User: The target is an EthD domain-containing protein from Halobacteria.

Target sequence: MADPSYPIEGQIVLLAGTQASVPLDQLPDLLERVQTYLREHRAAYDREYERINGPRAADYVCVEAGHWDTIGADLDLGEREQDAVRRAHDAQFERDGRRLDRSEEFEATLEIRDVLAITAEP

Starting minibinder: MSKHRRGRRGRLRISIEIIDLDEGDPESVTEYVYPDDYDPEDPEVRERFYRMLKERFFPDAEEFEALVEPRYDPDGEPYLFIRIRVREPEEQ

Co-folded model of the target and the binder:
């Protein structure tokens, strides 16, 4: 979150947290907990799902719809916390889609998939 | 308005405006009810929110400025108004 290598921009995190009614001072740690989880599962995600490279700090793993419920259960997230995280990942994906001039493709992906913003590797 | 009961017994209401200096889609005001019962007129509360925003959300911003101040709705009830002006770095 505080490091420019984190995949989700601060303004996106802030807005997602306000929309989900999650305490603002808890959002950076929450997002970091999720990123740790995603990094621990990176090899499995890479074997199972399509990866889309982003233009900045994030790459995206396109997983099955409903996967946020799995992550929420594994991390014992409350409903608001899970909603905040999902909103932040979706919004960053959509913003990067606009930067890549691929807005329609990215919006269509979100209609049928869950998307995980994960730290890009060099 | 000077006679209002502070929101100390209710949850803190916050209005947030974010201005992306790179001319993205500027966000309009977003209303939010913060779960803790902070006093929007307390300078320590305002400083806490300012530091949290700068240090936890925008630590590497190329430009960052935030206004954090109390404002009053038509009924005279105080809330916290936050305006963020920010330019994030683009390279990784």
């Amino acid at each position: 979150m505080a490091d420019p290598s984190y995949p989700i921009e601060g303004q996106i995190v802030l807005l997602a947290g306000t929309q989900a009614s999650v305490p603002l001072d808890q959002l950076p740690d929450l997002l970091e907990r999720v990123q740790t989880y995603l990094r621990e599962h990176r090899a499995a995600y890479d074997r199972e799902y399509e990866r889309i490279n982003g233009p900045r700090a994030a790459d995206y793993v396109c997983v099955e719809a409903g996967h946020w419920d799995t992550i929420g259960a594994d991390l014992d997230l409350g409903e608001r916390e899970q909603d905040a995280v999902r909103r932040a990942h979706d919004a960053q994906f959509e913003r990067d889609g606009r930067r890549l001039d691929r807005s329609e493709e990215f919006e269509a992906t979100l209609e049928i998939r869950d998307v995980l913003a994960i730290t890009a590797e060099p | 308005m000077s006679k209002h009961r502070r929101g100390r017994r209710g949850r803190l209401r916050i209005s947030i405006e974010i201005i992306d200096l790179d001319e993205g889609d500027p966000e309009s005001v977003t209303e939010y009810v913060y779960p803790d019962d902070y006093d929007p007129e307390d300078p320590e509360v305002r400083e806490r929110f300012y530091r949290m925003l700068k240090e936890r959300f925008f630590p590497d911003a190329e430009e960052f400025e935030a206004l954090v101040e109390p404002r009053y709705d038509p009924d005279g009830e105080p809330y916290l108004f936050i305006r963020i002006r920010v330019r994030e770095p683009e390279e990784q």

Expert: All structures and effects of sequence changes here are computed predictions, not measurements.

User: The binder's D20, on strand 1, hydrogen-bonds to target Q11 and forms a salt bridge with R95. Does D20W improve binding, or is it a liability?

Expert: It's a predicted liability, so the starting design remains the reference. W20 rests against target Q11 but makes neither polar interaction. A bulky, uncharged ring probably suits this polar spot poorly.

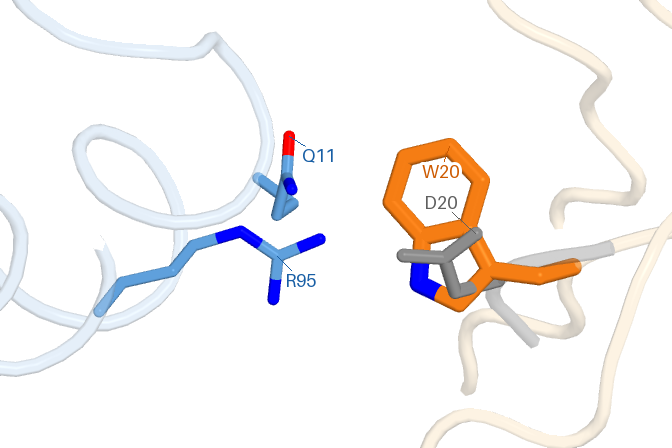
D20W beside target Q11 and R95, with the old side chain gray, the new one orange and target residues blue. These views use one predicted model apiece and draw its polar contacts as dashes; the text counts only contacts that most of the models share.

User: In the binder's helix, R56 touches target P28 and pairs with D29, while F57 nestles among target V13, L14, L24, L27 and P28. Binder loop residue E88 grazes target G10 and Q11. Is a candidate with R56E, F57N and E88L stronger, weaker or unchanged?

Expert: Far weaker, by prediction, with no reliable placement on the target. Putting an acid near target D29 and a polar group in a hydrophobic patch could both contribute.

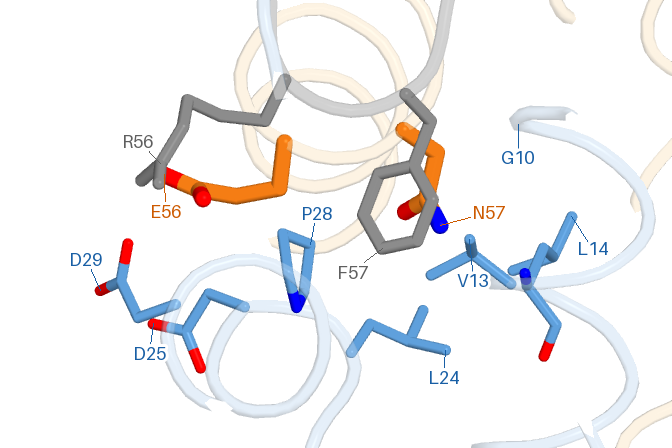
F57N and R56E with target V13, L14, L24, P28 and D29.

User: On binder strand 2, Y32 touches target T18, S21 and L24 and hydrogen-bonds to V22's backbone. Binder Y34 touches target P23 and L24 and hydrogen-bonds to D25. Do Y32L and Y34W, together with D20Q, weaken binding?

Expert: Yes, predicted binding is weaker. L32 keeps target T18 and L24, W34 keeps L24, and Q20 still bonds to Q11. Losing the tyrosine hydrogen bonds and the salt bridge may outweigh packing gained elsewhere.

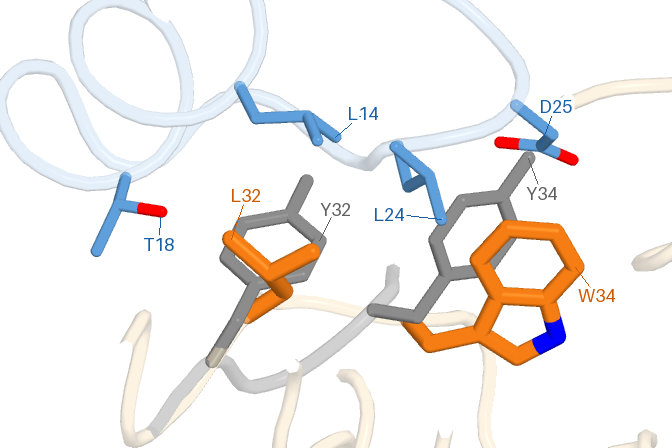
Y32L and Y34W near target L14, T18, L24 and D25, with the old binder overlaid on the new pose.

User: Binder D20 holds target Q11 and R95, F57 fills the hydrophobic patch, and loop residue P59 has no stable partner. Do D20L, F57I and P59D help or hurt?

Expert: Neither; the set is predicted to be about neutral and isn't kept. L20 touches target Q11, I57 touches G10, L14 and P28, and binder Y34 and M52 gain contacts. Isoleucine may preserve enough hydrophobic packing, and D20's salt bridge appears dispensable in this combination.

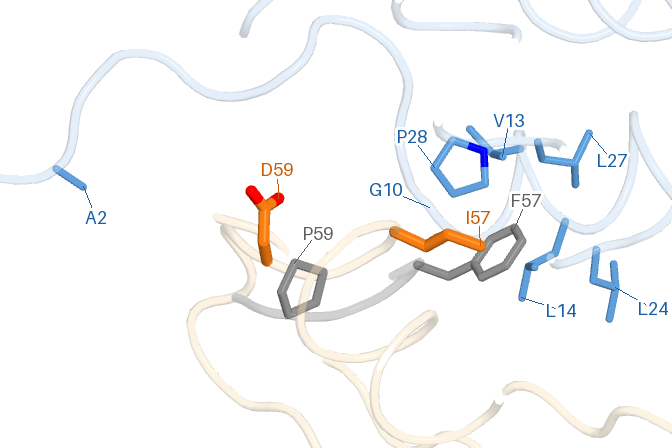
F57I and P59D with target G10, V13, L14, L24, L27 and P28.

User: Binder Y32 bonds to target V22's backbone. In the binder's loops, F58 lies against target G10 and Q11, and E90 brushes the target's R56. Where do Y32V, F58N and E90D fall: stronger, weaker or no change?

Expert: Weaker, as modelled. V32 reaches only target T18, N58 skims E9, G10 and Q11, and D90 has no lasting contact. Smaller side chains probably cannot cover the surface the rings do.

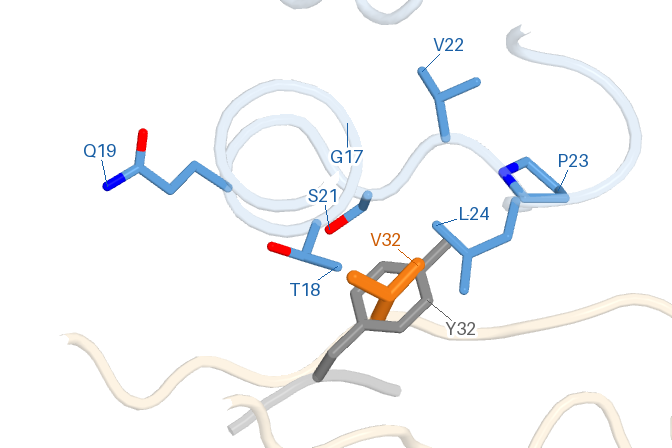
Y32V beside target T18, S21, V22, P23 and L24.

User: Binder Y34 bonds to target D25, R56 pairs with target D29, and F57 sits in the hydrophobic patch. Would Y34F, R56A and F57E make a weaker binder?

Expert: Yes, a much weaker one in the prediction, with no dependable bound arrangement. Burying glutamate among leucines is a likely cost, though the other substitutions also remove bonding groups.

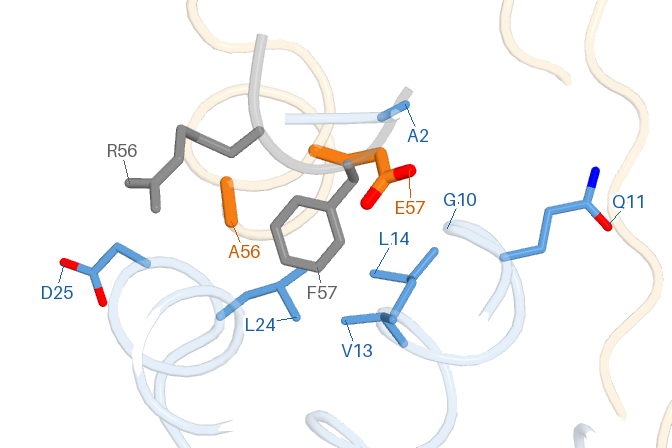
F57E and R56A with target G10, V13, L14, L24 and D25.

User: The binder's terminal Q92 only grazes the target's R56. Is Q92F an improvement or a liability?

Expert: It improves predicted binding, and this candidate becomes the reference. F92 itself finds no steady partner, while binder V29 meets target T18 and binder E88 bonds to target G10's backbone. The contacts don't explain how the substitution brings this about.

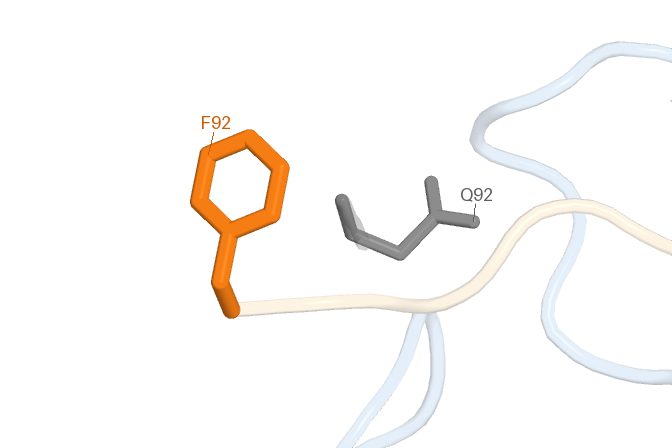
Q92F, with the old binder superimposed on the new pose.

User: On binder strand 1, I18 touches target Q11, L14 and L15. Binder loop residues P35 and D60 touch target P23 and P4, respectively. How would you class I18L, P35V and D60F: stronger, weaker or unchanged?

Expert: Far weaker, by prediction. The binder shifts, L18 retains only target Q11, and neither V35 nor F60 holds a contact. Isoleucine's shape may matter against this target helix, but its effect isn't isolated.

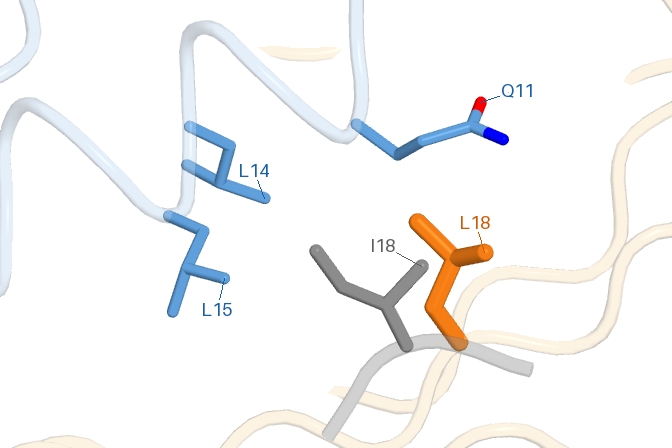
I18L beside target Q11, L14 and L15.

User: Binder F58 now touches target G10, Q11 and L14, while F49 in the binder's helix and P59 lack stable partners. Do F49L, F58L and P59I weaken binding?

Expert: Yes, predicted binding falls sharply. The binder docks differently, and none of the new residues engages the target consistently. Losing the F58 ring may remove an anchor, while the other substitutions could alter the binder's own shape.

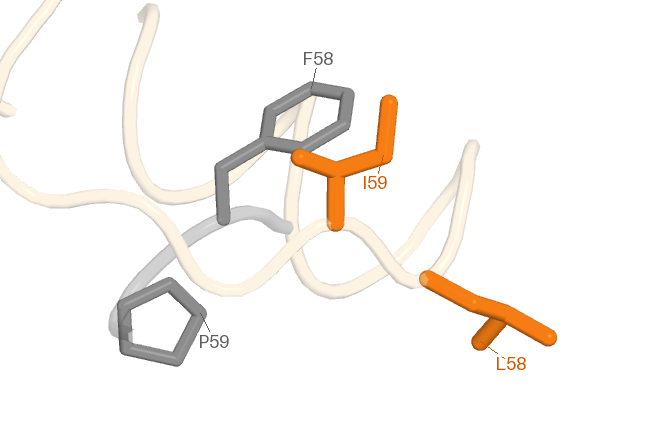
F58L and P59I, with the old binder overlaid on the new pose.

User: Binder R56 touches target P28 and pairs with D29, its helix neighbour E55 has no regular partner, and binder D60 touches target P4. Do E55M, R56H and D60W help or hurt?

Expert: They hurt predicted binding. H56 keeps target P28 but loses the salt bridge, M55 stays unengaged, and W60 lies against target A2 and P4. Histidine, shorter and mostly uncharged, is probably a poor partner for D29.

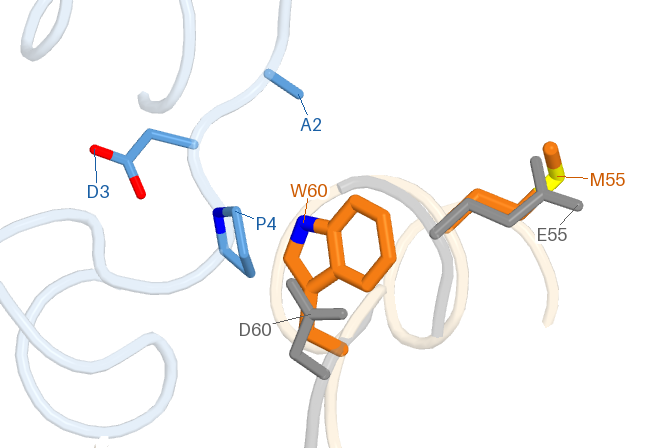
D60W and E55M with target A2, D3 and P4.

User: Binder P26, on strand 2, and P59 make no lasting contact, while E88 bonds to target G10's backbone. Sort the combination of P26K, P59G and E88N: stronger, weaker or no change.

Expert: Stronger, as predicted, and these substitutions join Q92F in the reference. N88 hydrogen-bonds to target Q11. Binder D22 and E23 gain salt bridges to target R95 and R98, respectively, and binder S28 meets target L15. G59 stays unengaged, and K26 sits near the like-charged target R98. Removing a proline may let the acidic loop settle against the arginines, but no single substitution can take the credit.

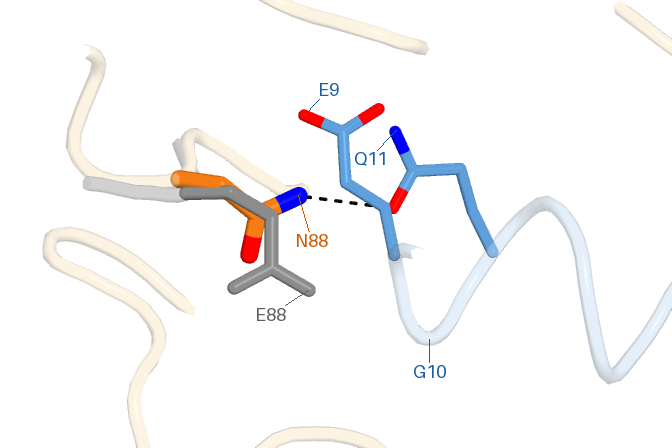
E88N beside target E9, G10 and Q11.

User: Binder I18 and F58 both touch target Q11 and L14, and binder Y32 now covers target T18, S21 and V22. Is a candidate with I18F, Y32V and F58S weaker?

Expert: Yes, far weaker as modelled, and the binder moves. F18 touches target L14 and L15, V32 keeps only T18, and S58 loses its hold. An added ring at 18 apparently cannot replace those removed, and may itself fit badly.

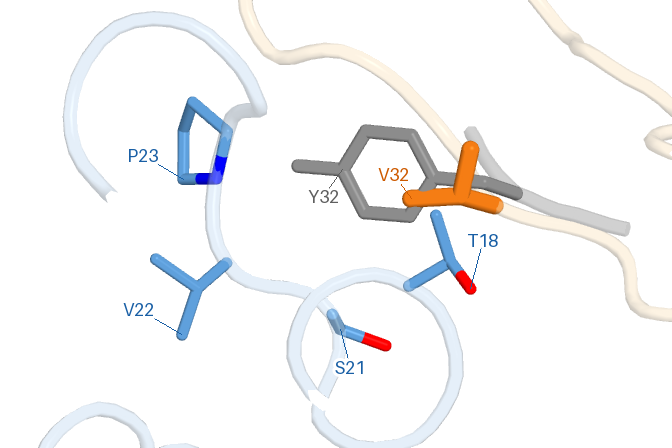
Y32V near target T18, S21, V22 and P23.

User: Binder D20 bonds to target Q11 and R95, K26 lies near target R98, and binder R56 pairs with target D29. Are D20A, K26H and R56M an improvement or a liability?

Expert: A predicted liability. A20 and H26 have no stable partners, and M56 touches target D25 and P28 without a charge pair. The binder's acidic loop also rearranges its salt bridges. The lost polar interactions likely outweigh any relief from repulsion at 26.

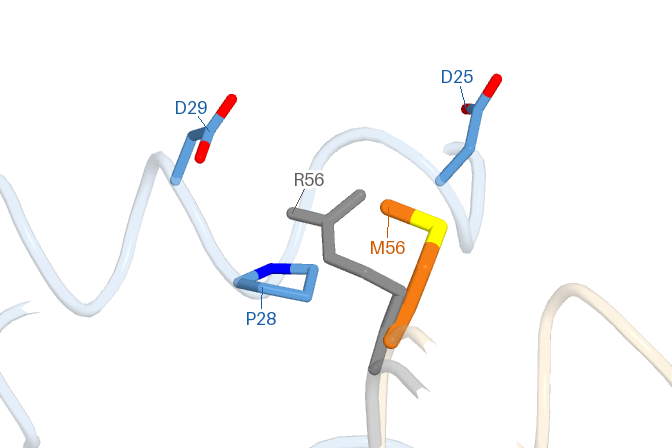
R56M beside target D25, P28 and D29.

User: On binder strand 2, T30 touches target L15 and hydrogen-bonds to T18. Is T30V stronger, weaker or unchanged?

Expert: Essentially unchanged in the prediction, so T30 stays. Valine, similar in shape but without the hydroxyl, keeps target L15 and loses T18. That hydrogen bond seems to contribute little.

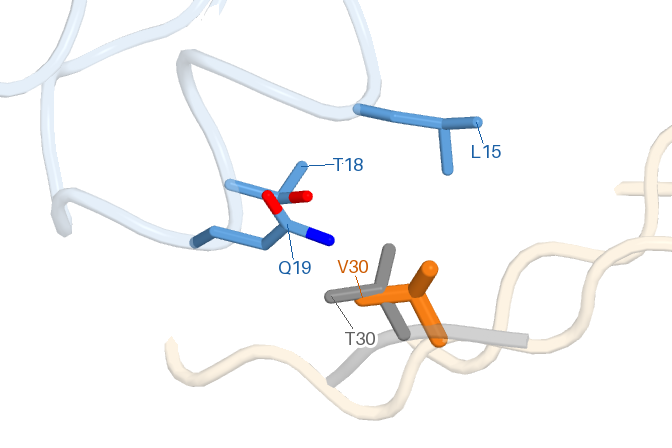
T30V with target L15, T18 and Q19.

User: Binder loop residue E23 forms salt bridges with target R95 and R98. Does E23D weaken binding?

Expert: Predicted binding isn't weaker, just about equivalent, and the reference keeps E23. D23 reaches the same arginines, suggesting that either length of acidic side chain serves here.

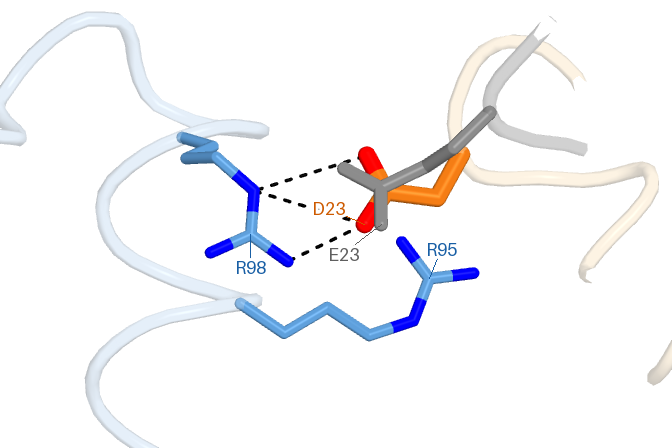
E23D beside target R95 and R98.

User: Binder F58 rests on target G10, Q11 and L14. Does F58I alone help or hurt?

Expert: It hurts predicted binding. I58 leaves those partners and merely brushes target A2. Hydrophobicity alone seems insufficient, and the ring's reach and flat face probably matter.

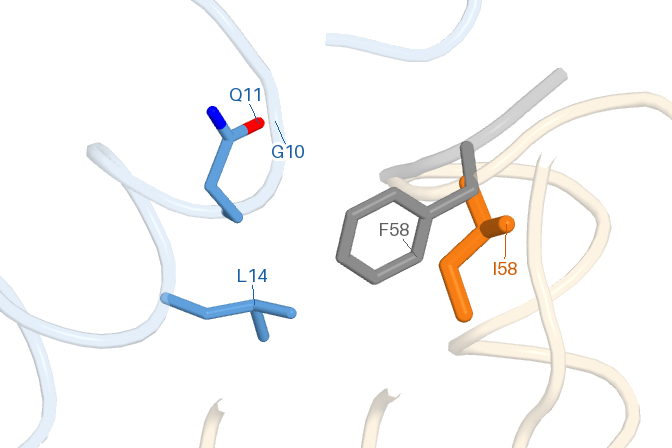
F58I near target G10, Q11 and L14.

User: Binder F57 contacts target V13, L14, L24, L27 and P28. Where does F57N fall on its own: stronger, weaker or no change?

Expert: Far weaker, by prediction. N57 makes no sustained contact, and the binder sits differently on the target. A small polar amide presumably cannot anchor it in this hydrophobic patch.

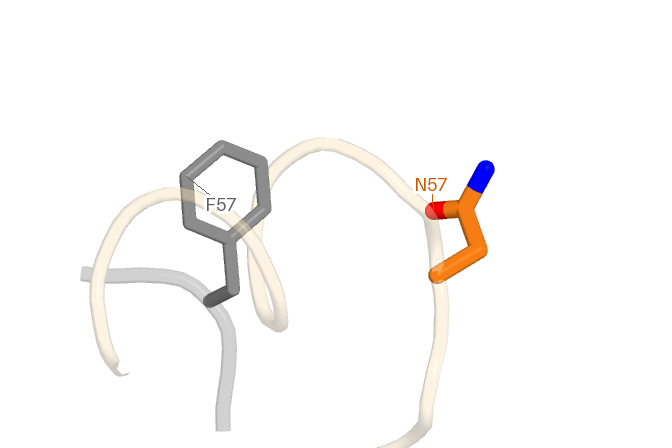
F57N, with the old binder superimposed on the new pose.

User: Does F57T, replacing the same ring in that patch, make a weaker binder?

Expert: Yes, predicted binding is much weaker. T57 touches target G10, V13 and L14 but misses L24, L27 and P28. Since isoleucine is tolerated in an earlier combination, threonine is probably too small or too polar.

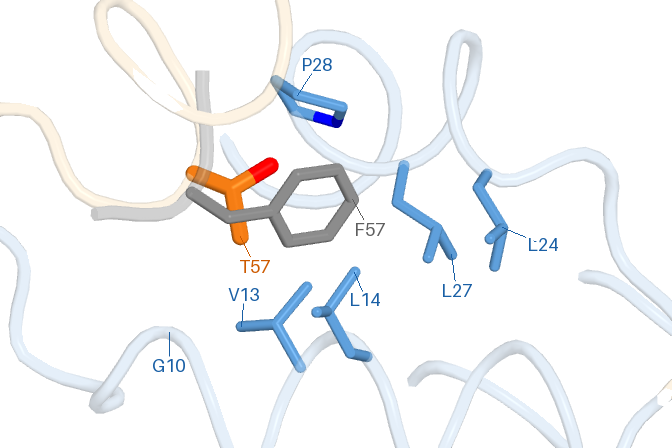
F57T among target G10, V13, L14, L24, L27 and P28.

User: Binder Y34 lies against target P23 and L24 and hydrogen-bonds to D25. Does Y34I improve binding, or is it a liability?

Expert: It's a predicted liability. I34 holds none of those partners, and farther away binder E23 loses its bridge to target R98. Isoleucine likely lacks the reach, and it has no hydroxyl to offer D25.

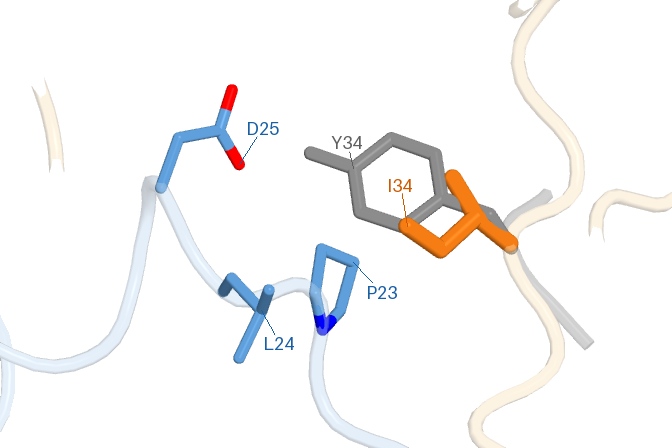
Y34I beside target P23, L24 and D25.

User: Which design is best overall?

Expert: The reference carrying P26K, P59G, E88N and Q92F. It has a confidently modelled interface and is predicted to bind far better than the start.

Final sequence: MSKHRRGRRGRLRISIEIIDLDEGDKESVTEYVYPDDYDPEDPEVRERFYRMLKERFFGDAEEFEALVEPRYDPDGEPYLFIRIRVRNPEEF

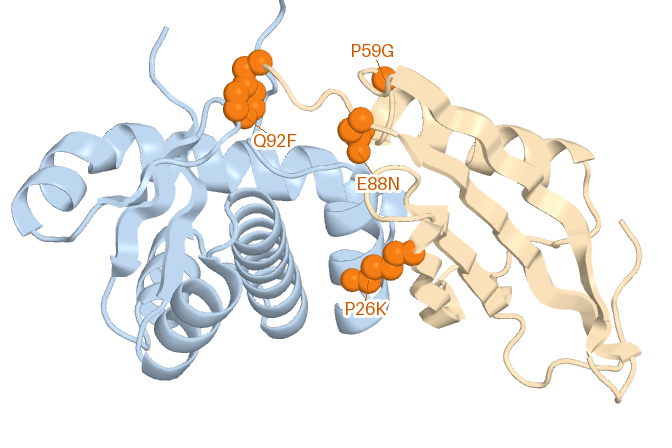
The whole final complex, with the target pale blue, the binder pale orange and side chains that differ from the start as orange spheres.

User: What does this target want from a binder?

Expert: The predictions favor a hydrophobic centre with polar partners around it. Binder position 57 needs a sizeable nonpolar side chain for target V13, L14, L24, L27 and P28, with phenylalanine best supported. They also favor phenylalanine at 58, against target G10, Q11 and L14, and tyrosine at 34, against target P23, L24 and D25. Binder I18 and Y32 look worth keeping, though that evidence comes only from combined substitutions.

Around the edge, the best design offers acids at 20, 22 and 23 to the target's R95 and R98 patch, arginine at 56 to target D29, and asparagine at 88 to target Q11. Aspartate at 23 and valine at 30 are tolerated. Q92F helps for unclear reasons, and P26K, P59G and E88N are supported as a set.

The predictions argue most strongly against small polar residues at 57. They also disfavor tryptophan at 20, giving up the rings at 34 and 58, and combinations that remove the positive charge at binder position 56.